Designing a Minibinder for a Fimbrial-Type Adhesion Protein

The target is a fimbrial-type adhesion domain-containing protein from Burkholderiales.

Target sequence: MKKILFGLTILSAFAAAGAQAESTIGARGNINFVGSINADSCTVRSPGASSSGANMLVDMGPVSAKTLGTEATPATSAGGITSISKNIDMQIECATGTKVELKLAPTATSGKGIAVTGGAQNVQIMLVSDQTILDFTSGTAKLEAPYADGAINIPLTAYYTRKAGAEVADVVGGQANATVAYELSYE

Starting binder: QFKPEKTNVLFFSAGYIGGDDKDFDKDYKEDLKEVKEEIKKNDLEELDKLVDESFEKNYKAYKASQ

The predicted pose of the binder on its target:
Amino acid sequence: MKKILFGLTILSAFAAAGAQAESTIGARGNINFVGSINADSCTVRSPGASSSGANMLVDMGPVSAKTLGTEATPATSAGGITSISKNIDMQIECATGTKVELKLAPTATSGKGIAVTGGAQNVQIMLVSDQTILDFTSGTAKLEAPYADGAINIPLTAYYTRKAGAEVADVVGGQANATVAYELSYE
Amino acid sequence: QFKPEKTNVLFFSAGYIGGDDKDFDKDYKEDLKEVKEEIKKNDLEELDKLVDESFEKNYKAYKASQ
């Protein structure tokens, strides 16, 4: 029965079960992969954003072109003053977990940054975590944190910057919006 | 491995990038319309009220800064 049942289940379940992998530790030989993940097991908030469900609005506010830094130095404008920034900080709570990974995928990239839509030209968004510039050149960036007691905070700060090679005088004012998909996983 | 049930988004919205532009009131209205169209296109209409609130706040902040 067990062998016939497994054989029948495998044949019947190929259409249904194509999403699962198992690992074994000593008992019947079942292998439990850490990160058998239900999205309902984790919640994500940002105190720097406004939320409707899991989708978040990051209000970057009005920004003067004179305060924009560069891709390499987002936090410092051409005049050497601190650029305007928005602290996003992702707060993650999971029912169970070990290590947490946050994957960010902009709809469109601009150099290492996030491309914007709207009337503004020669600007982009740069994300910085714990003084490390996130590089979106490949289309995504990942942030990892070990899951500890309670909530995990992933530092995340956003800046508008000039595009690579653009001068402040090249910036055309206007609205600058962007959409960034995020995926949370844990092991 | 992990496979999320639904892709979630961070939607970045700015008031205005620029200087003392006399076209700000016109650009603000056009930009709000464009953002609302982008939200609808991406099935993010749940953010519609938050976008209105963000734009109104940023408009008032810009006018106060002149």
């Amino acid at each position: 029965m067990k062998k016939i049942l497994f054989g029948l289940t495998i044949l019947s379940a190929f259409a249904a079960a194509g999403a699962q992998a198992e690992s074994t530790i000593g008992a019947r030989g079942n292998i439990n992969f850490v990160g058998s993940i239900n999205a309902d097991s984790c919640t994500v908030r940002s105190p720097g954003a406004s939320s409707s469900g899991a989708n978040m609005l990051v209000d970057m506010g009005p920004v003067s072109a004179k305060t924009l830094g560069t891709e390499a130095t987002p936090a410092t404008s051409a005049g050497g003053i601190t650029s305007i920034s928005k602290n996003i900080d992702m707060q993650i709570e999971c029912a169970t977990g070990t290590k947490v990974e946050l994957k960010l995928a902009p709809t469109a990239t601009s150099g290492k940054g996030i491309a914007v839509t709207g009337g503004a030209q020669n600007v982009q968004i740069m994300l910085v975590s714990d003084q490390t510039i996130l590089d979106f050149t490949s289309g995504t960036a990942k942030l990892e944190a070990p899951y500890a007691d309670g909530a995990i905070n992933i530092p995340l700060t956003a800046y508008y910057t000039r595009k690579a090679g653009a001068e402040v005088a090249d910036v055309v004012g206007g609205q600058a919006n962007a959409t960034v998909a995020y995926e949370l996983s844990y092991e | 491995q992990f496979k999320p049930e639904k892709t979630n988004v961070l939607f970045f919205s700015a008031g205005y990038i620029g200087g003392d532009d006399k076209d700000f009131d016109k650009d603000y209205k056009e930009d709000l319309k464009e953002v609302k169209e982008e939200i609808k296109k991406n099935d993010l209409e749940e953010l519609d009220k938050l976008v209105d609130e963000s734009f109104e706040k940023n408009y008032k902040a810009y006018k106060a800064s002149q």

All structures and binding outcomes here are computed predictions, not measurements.

1. Problem: Is the binder with Phe12→Asp/Asn58→Trp predicted to bind more strongly or more weakly than the starting design, the first incumbent? Solution: Far more weakly. Phe12, on the binder's first strand, nestles among the target's Val58, Met60, Ile88, Ile125, Leu127, Ala178 and Val180. Asn58, on its second helix, hydrogen-bonds to target Asp59 and rests against Pro62. The candidate cannot be placed reliably on the target. Burying a charge in that hydrophobic pocket is the likely problem, though the bulky tryptophan may contribute.

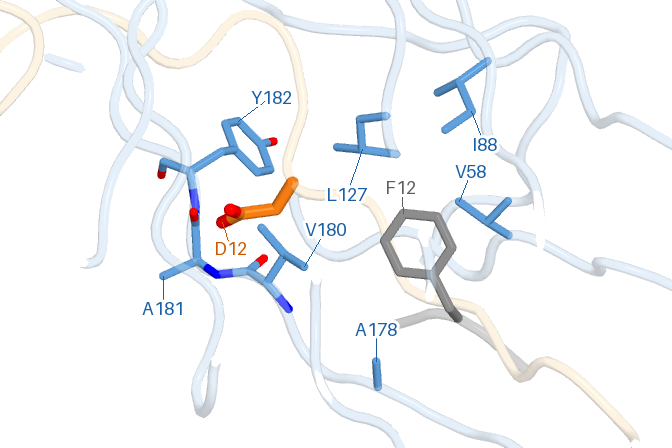
Phe12→Asp, overlaid on the earlier pose near target Val58, Ile88, Leu127 and Val180, with the old side chain gray, the new one orange and target residues blue. The close-ups each come from a single predicted structure, whose polar contacts are dashed; the text follows the consensus of the predictions, so the two can differ.

2. Problem: Would Leu44→Tyr/Asn58→Asp be expected to hurt how the binder sticks? Solution: Yes, it is predicted to hurt. Leu44, on the second helix, lies against target Asn55, while Asn58 hydrogen-bonds to target Asp59. The candidate's position is too uncertain to show new contacts. Aspartate might repel the very carboxylate that asparagine bonds to, but its effect cannot be separated from the tyrosine's.

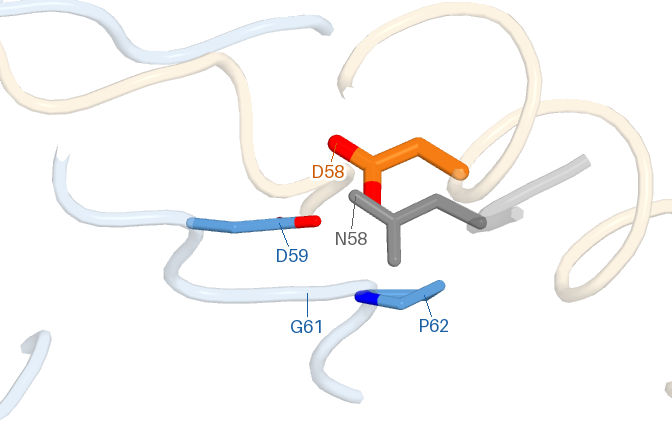
Asn58→Asp, with target Asp59, Gly61 and Pro62.

3. Problem: With Phe2→Leu/Phe24→Tyr, is the binder predicted to hold on as well as before? Solution: Yes, and even better. Phe2, in the binder's N-terminal loop, only grazes target Gly35 and Ser185, and Phe24, on the first helix, has no persistent partner on the target. Neither replacement finds one, and binder Ile17 loses touch with target Val123, so the contacts do not explain the gain. Both substitutions are carried forward in the new incumbent.

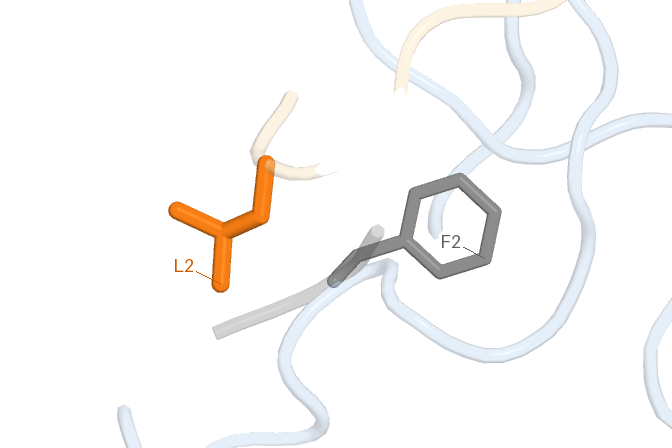
Phe2→Leu, with the old binder overlaid on the new pose and no target residue near enough to draw.

4. Problem: Does Phe12→Ala/Leu50→Asn favor or disfavor predicted binding? Solution: It disfavors binding. Ala12 keeps the backbone hydrogen bond to target Ala178 but gives up all of the ring's hydrophobic packing. On the second helix, Leu50 leans on target Ser50 and Ser51, whereas Asn50 hydrogen-bonds to them and touches Leu57. Binder Lys57 also loses its salt bridge to target Asp59. The new polar contacts probably cannot repay an emptied pocket, although neither substitution is tried alone.

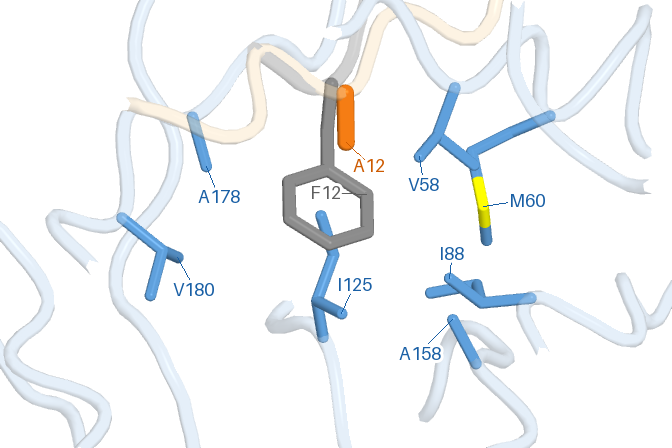
Phe12→Ala, with target Val58, Met60, Ile88, Ile125, Ala158, Ala178 and Val180.

5. Problem: Is the Leu10→Lys/Phe11→His candidate worth pursuing for binding? Solution: No, it is predicted to bind far worse. Both residues belong to the first strand, which pairs with target strands on either side. Leu10 bonds through its backbone to target Val180 and packs against Met56 and Tyr182. Phe11 bonds likewise to target Met56 and Val58 and covers Asn177, Ala178 and Thr179. No dependable binding mode emerges for the candidate, plausibly because charged and polar groups replace the nonpolar surfaces that seat this strand.

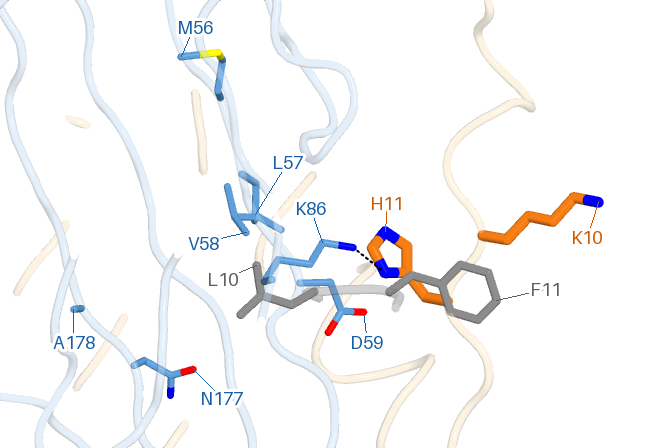
Leu10→Lys/Phe11→His, with target Met56, Leu57, Val58, Asn177 and Ala178.

6. Problem: Should Phe11→Leu go into an affinity-maturation round? Solution: No, it is predicted to undermine binding. Leu11 preserves the backbone pairing with target Met56 and Val58, but its side chain meets Leu57 in place of Asn177, Ala178 and Thr179. Binder Ser13 loses its hydrogen bond to target Asn177. Binder Ile17 regains target Val123 and binder Asp20 forms a salt bridge with target Lys66, yet these do not compensate. This lone substitution suggests that hydrophobicity is not enough at position 11, where the broad, flat ring seems to matter.

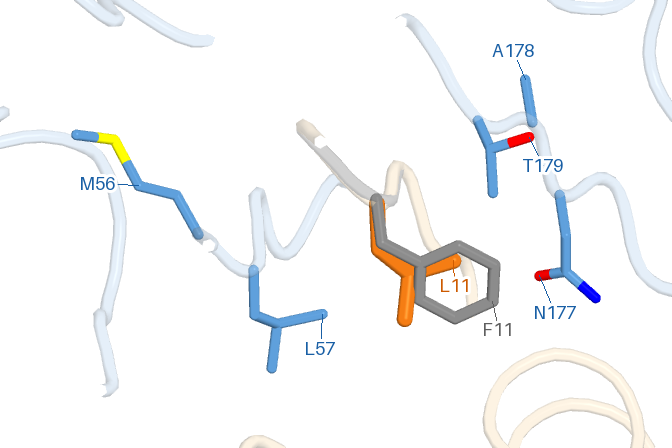
Phe11→Leu, with target Met56, Leu57, Asn177, Ala178 and Thr179.

7. Problem: Is the Phe12→Gln/Ser13→Arg candidate a stronger or weaker predicted binder than the incumbent? Solution: Much weaker. Gln12 abandons the hydrophobic pocket, touching target Leu57 and pairing its backbone with Val58 instead of Ala178. Ser13, next along the first strand, normally pairs with target Val58 and Met60 and hydrogen-bonds to Asn177. Arg13 keeps none of this and lies against target Tyr160. The strand appears to slip out of register, and binder Lys57 loses its salt bridge as well.

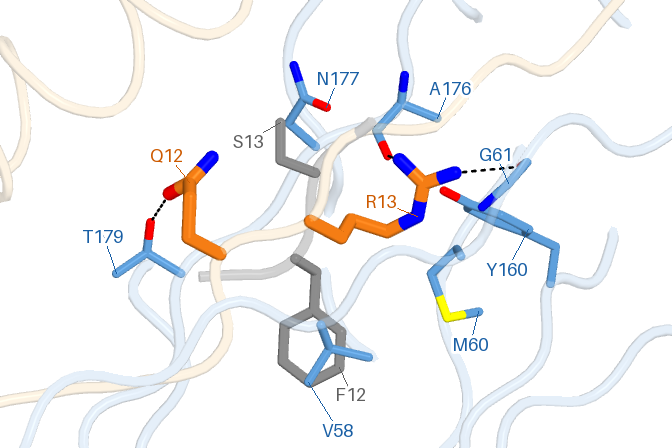
Phe12→Gln/Ser13→Arg, with target Val58, Met60, Tyr160 and Asn177.

8. Problem: Would Ala14→Thr hurt the binder's predicted grip? Solution: Yes, it is expected to hurt. Ala14, in the loop between the binder's strands, only brushes target Asp59 through Pro62 and Asn177. Thr14 makes backbone hydrogen bonds to target Val58 and Met60, which are Ser13's partners in the incumbent. Binder Gly15 gains a bond to target Gln175, while Phe12 loses its packing against target Ala178. The branched side chain may shift how the strand sits, so added hydrogen bonds need not mean a better fit.

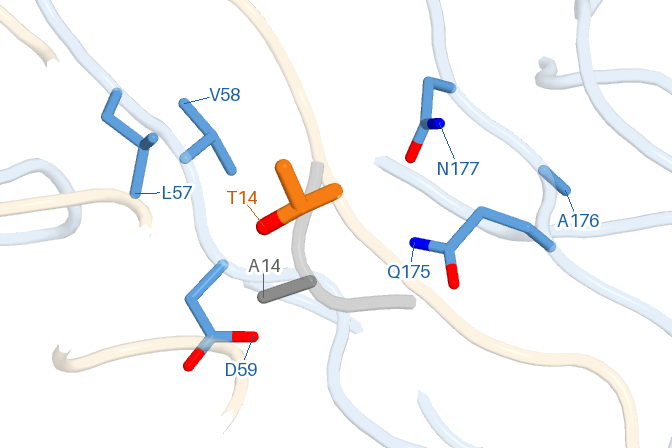
Ala14→Thr, with target Leu57, Val58, Asp59, Gln175 and Asn177.

9. Problem: Does the Lys6→His/Glu38→Ala candidate still hold onto the target as well as the incumbent? Solution: No, its predicted hold is far poorer. Lys6, in the N-terminal loop, makes no lasting target contact, but Glu38, on the first helix, hydrogen-bonds to target Thr117 and Asn177. The candidate's placement is unresolved. Alanine cannot make those side-chain bonds, so it is the likelier cause, though an effect of histidine is not excluded.

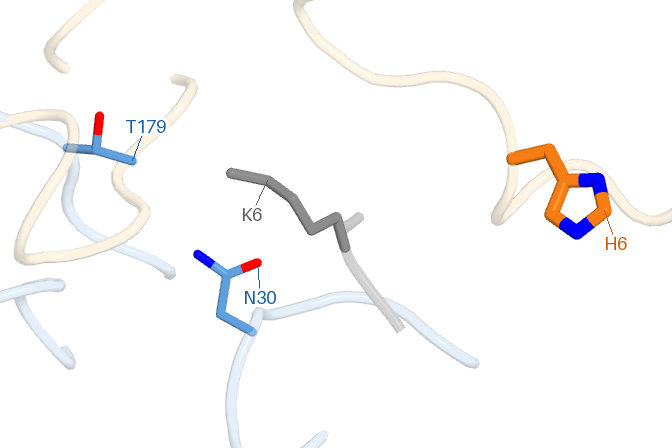
Lys6→His, overlaid on the earlier pose near target Asn30 and Thr179.

10. Problem: Is Glu38→Tyr/Leu47→Ile expected to favor or disfavor binding? Solution: It disfavors predicted binding. Tyr38 trades the hydrogen bonds to target Thr117 and Asn177 for packing on Thr179. On the second helix, Leu47 touches target Asn55 and Met56, but Ile47 reaches only Asn55. Binder Tyr24 and Asp27 pick up contacts, while Ser13 and Gly18 lose backbone bonds to target Met60 and Ala65, respectively. Together with the previous candidate, this hints that Glu38's polar contacts are worth keeping, though it is never changed alone.

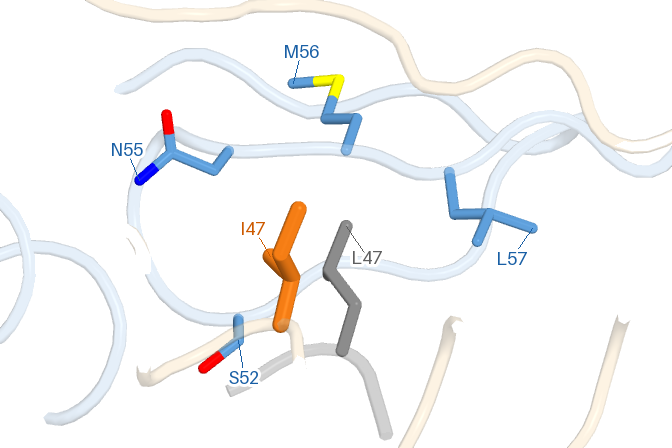
Leu47→Ile, with target Ser52, Asn55, Met56 and Leu57.

11. Problem: Is Phe12→Trp/Ser13→Leu worth pursuing? Solution: No, the candidate is predicted to bind much worse. In the incumbent, Phe12 fills the hydrophobic pocket and Ser13 hydrogen-bonds to target Asn177. The candidate yields no trustworthy arrangement with the target. Tryptophan may be too large for the pocket, and leucine adds bulk while removing a hydroxyl. Either could unseat the first strand.

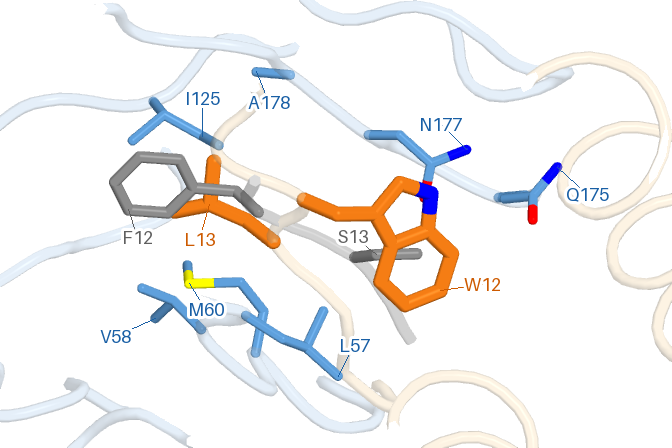
Phe12→Trp/Ser13→Leu, overlaid on the earlier pose near target Val58, Met60, Ile125, Asn177 and Ala178.

12. Problem: Does Leu2→Ile/Lys57→Asn belong in an affinity-maturation round? Solution: No, it seems to reduce predicted binding. Position 2, in the N-terminal loop, has no regular target contact with either side chain. Lys57, on the second helix, forms a salt bridge with target Asp59, which the shorter, neutral Asn57 cannot make. Binder Ser54 also stops packing against Asp59, and Ser13 loses its bond to target Asn177. The missing charge pair is a reasonable explanation, but an unproven one.

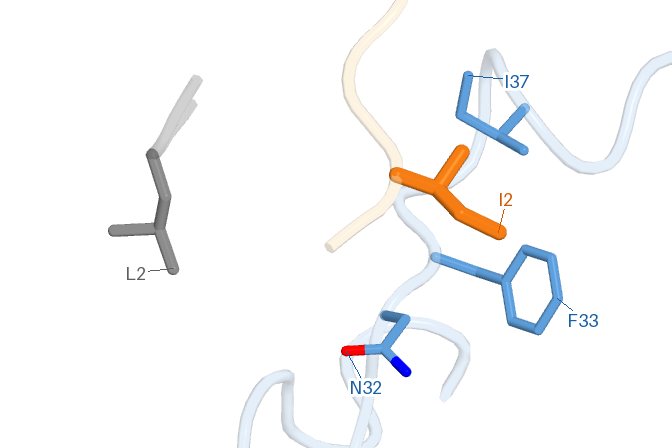
Leu2→Ile, with the old binder overlaid on the new pose near target Asn32, Phe33 and Ile37.

13. Problem: Is the Val51→Gln/Lys57→Arg candidate predicted to bind more strongly or more weakly than the incumbent? Solution: More weakly. Both second-helix positions keep their partners: Gln51 touches target Leu57 as valine does, and Arg57 retains the salt bridge to target Asp59. Binder Ile17 gains target Val123, while Ser13 loses its bond to target Asn177. These contacts explain little, though polar glutamine may suit a leucine neighbor less well than valine does. Keeping the salt bridge evidently guarantees nothing.

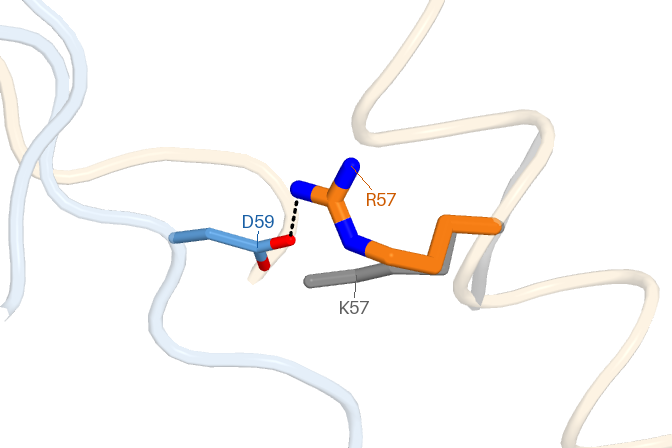
Lys57→Arg, with target Asp59.

14. Problem: Would Val35→Thr be expected to hurt how the binder sticks? Solution: No, it is predicted to help greatly. Val35, on the first helix, simply rests against target Gln175. Threonine has nearly the same shape but swaps a methyl for a hydroxyl, and it hydrogen-bonds to both Gln175 and Asn177. Binder Asp31 also gains a backbone hydrogen bond to Gln175. The gain belongs to this substitution alone, probably because it gives a polar patch a polar partner without crowding it. The candidate becomes the incumbent.

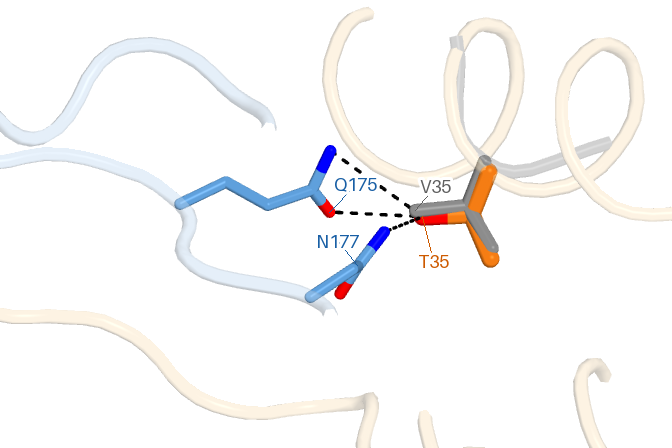
Val35→Thr, with target Gln175 and Asn177.

15. Problem: With Gln1→Ser/Phe55→Leu, is the modelled hold on the target as good as before? Solution: No, it is far weaker. The binder's first residue has no consistent target contact either way. Phe55, on the second helix, scarcely reaches target Gln175, whereas Leu55 packs against it. Binder Asp31 and Glu38 gain contacts, but Ala14 loses its backbone bond to target Gly61, and Ile17 and Lys22 lose their packing on target Gly173. Phe55 may help hold the binder in shape, although the contacts hardly account for so large a drop.

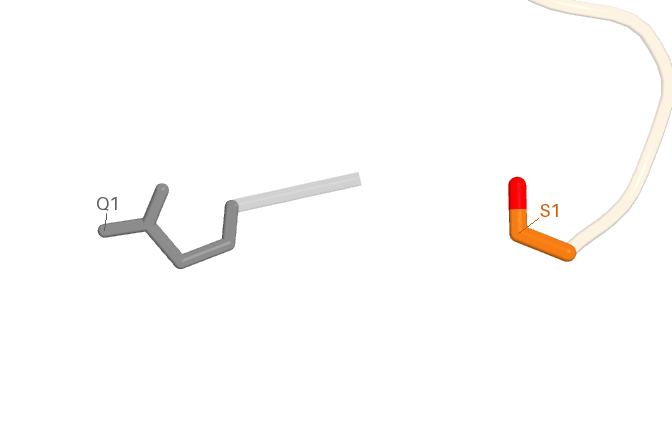
Gln1→Ser, with the old binder overlaid on the new pose and no target residue within drawing range.

16. Problem: Does Ser13→Tyr/Leu44→Asn favor or disfavor binding in the prediction? Solution: It strongly disfavors it. Ser13 pairs with target Val58 and Met60 and bonds to Asn177, while Leu44 rests on target Asn55. The candidate has no credible placement from which to read contacts. Like arginine and leucine before it, tyrosine may be too bulky for position 13, but each arrives with a second substitution that could share the blame.

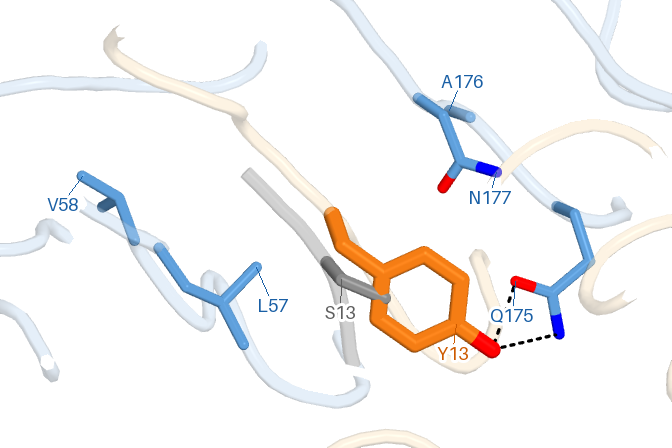
Ser13→Tyr, with target Leu57, Val58, Gln175, Ala176 and Asn177.

The best design overall is candidate 14, carrying Phe2→Leu/Phe24→Tyr/Val35→Thr. It is predicted to bind far better than the starting design, with a confidently modelled interface.

Final binder: QLKPEKTNVLFFSAGYIGGDDKDYDKDYKEDLKETKEEIKKNDLEELDKLVDESFEKNYKAYKASQ

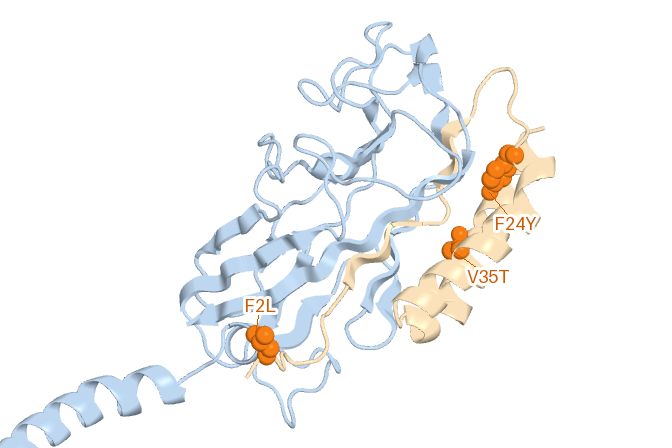
The final complex, with the target pale blue, the binder pale orange and the side chains that differ from the start as orange spheres.

What does this target want from a binder? The predictions favor a first strand, binder residues 8 to 13, that pairs in register between target Met56 to Met60 and Ala178 to Tyr182. Along it they favor hydrophobic Leu10, aromatic Phe11, pocket-filling Phe12 and small, polar Ser13, followed by a small Ala14. Binder Tyr16, Ile17 and Gly18, never varied here, extend the backbone pairing to target Gly61, Val63, Ala65 and Gly174.

On the first helix, the predictions favor hydrogen-bonding side chains: above all Thr35, facing target Gln175 and Asn177, and probably Glu38, facing Thr117 and Asn177. On the second, they support keeping nonpolar Leu44, Leu47, Leu50, Val51 and Phe55, with Ser54, Lys57 and Asn58 around target Asp59.

They argue against charge or polarity in the Phe12 pocket, a much smaller or larger residue there, bulk at positions 13 and 14, and an acid beside target Asp59. The evidence is firmest at binder positions 11, 14 and 35, where substitutions are tried alone.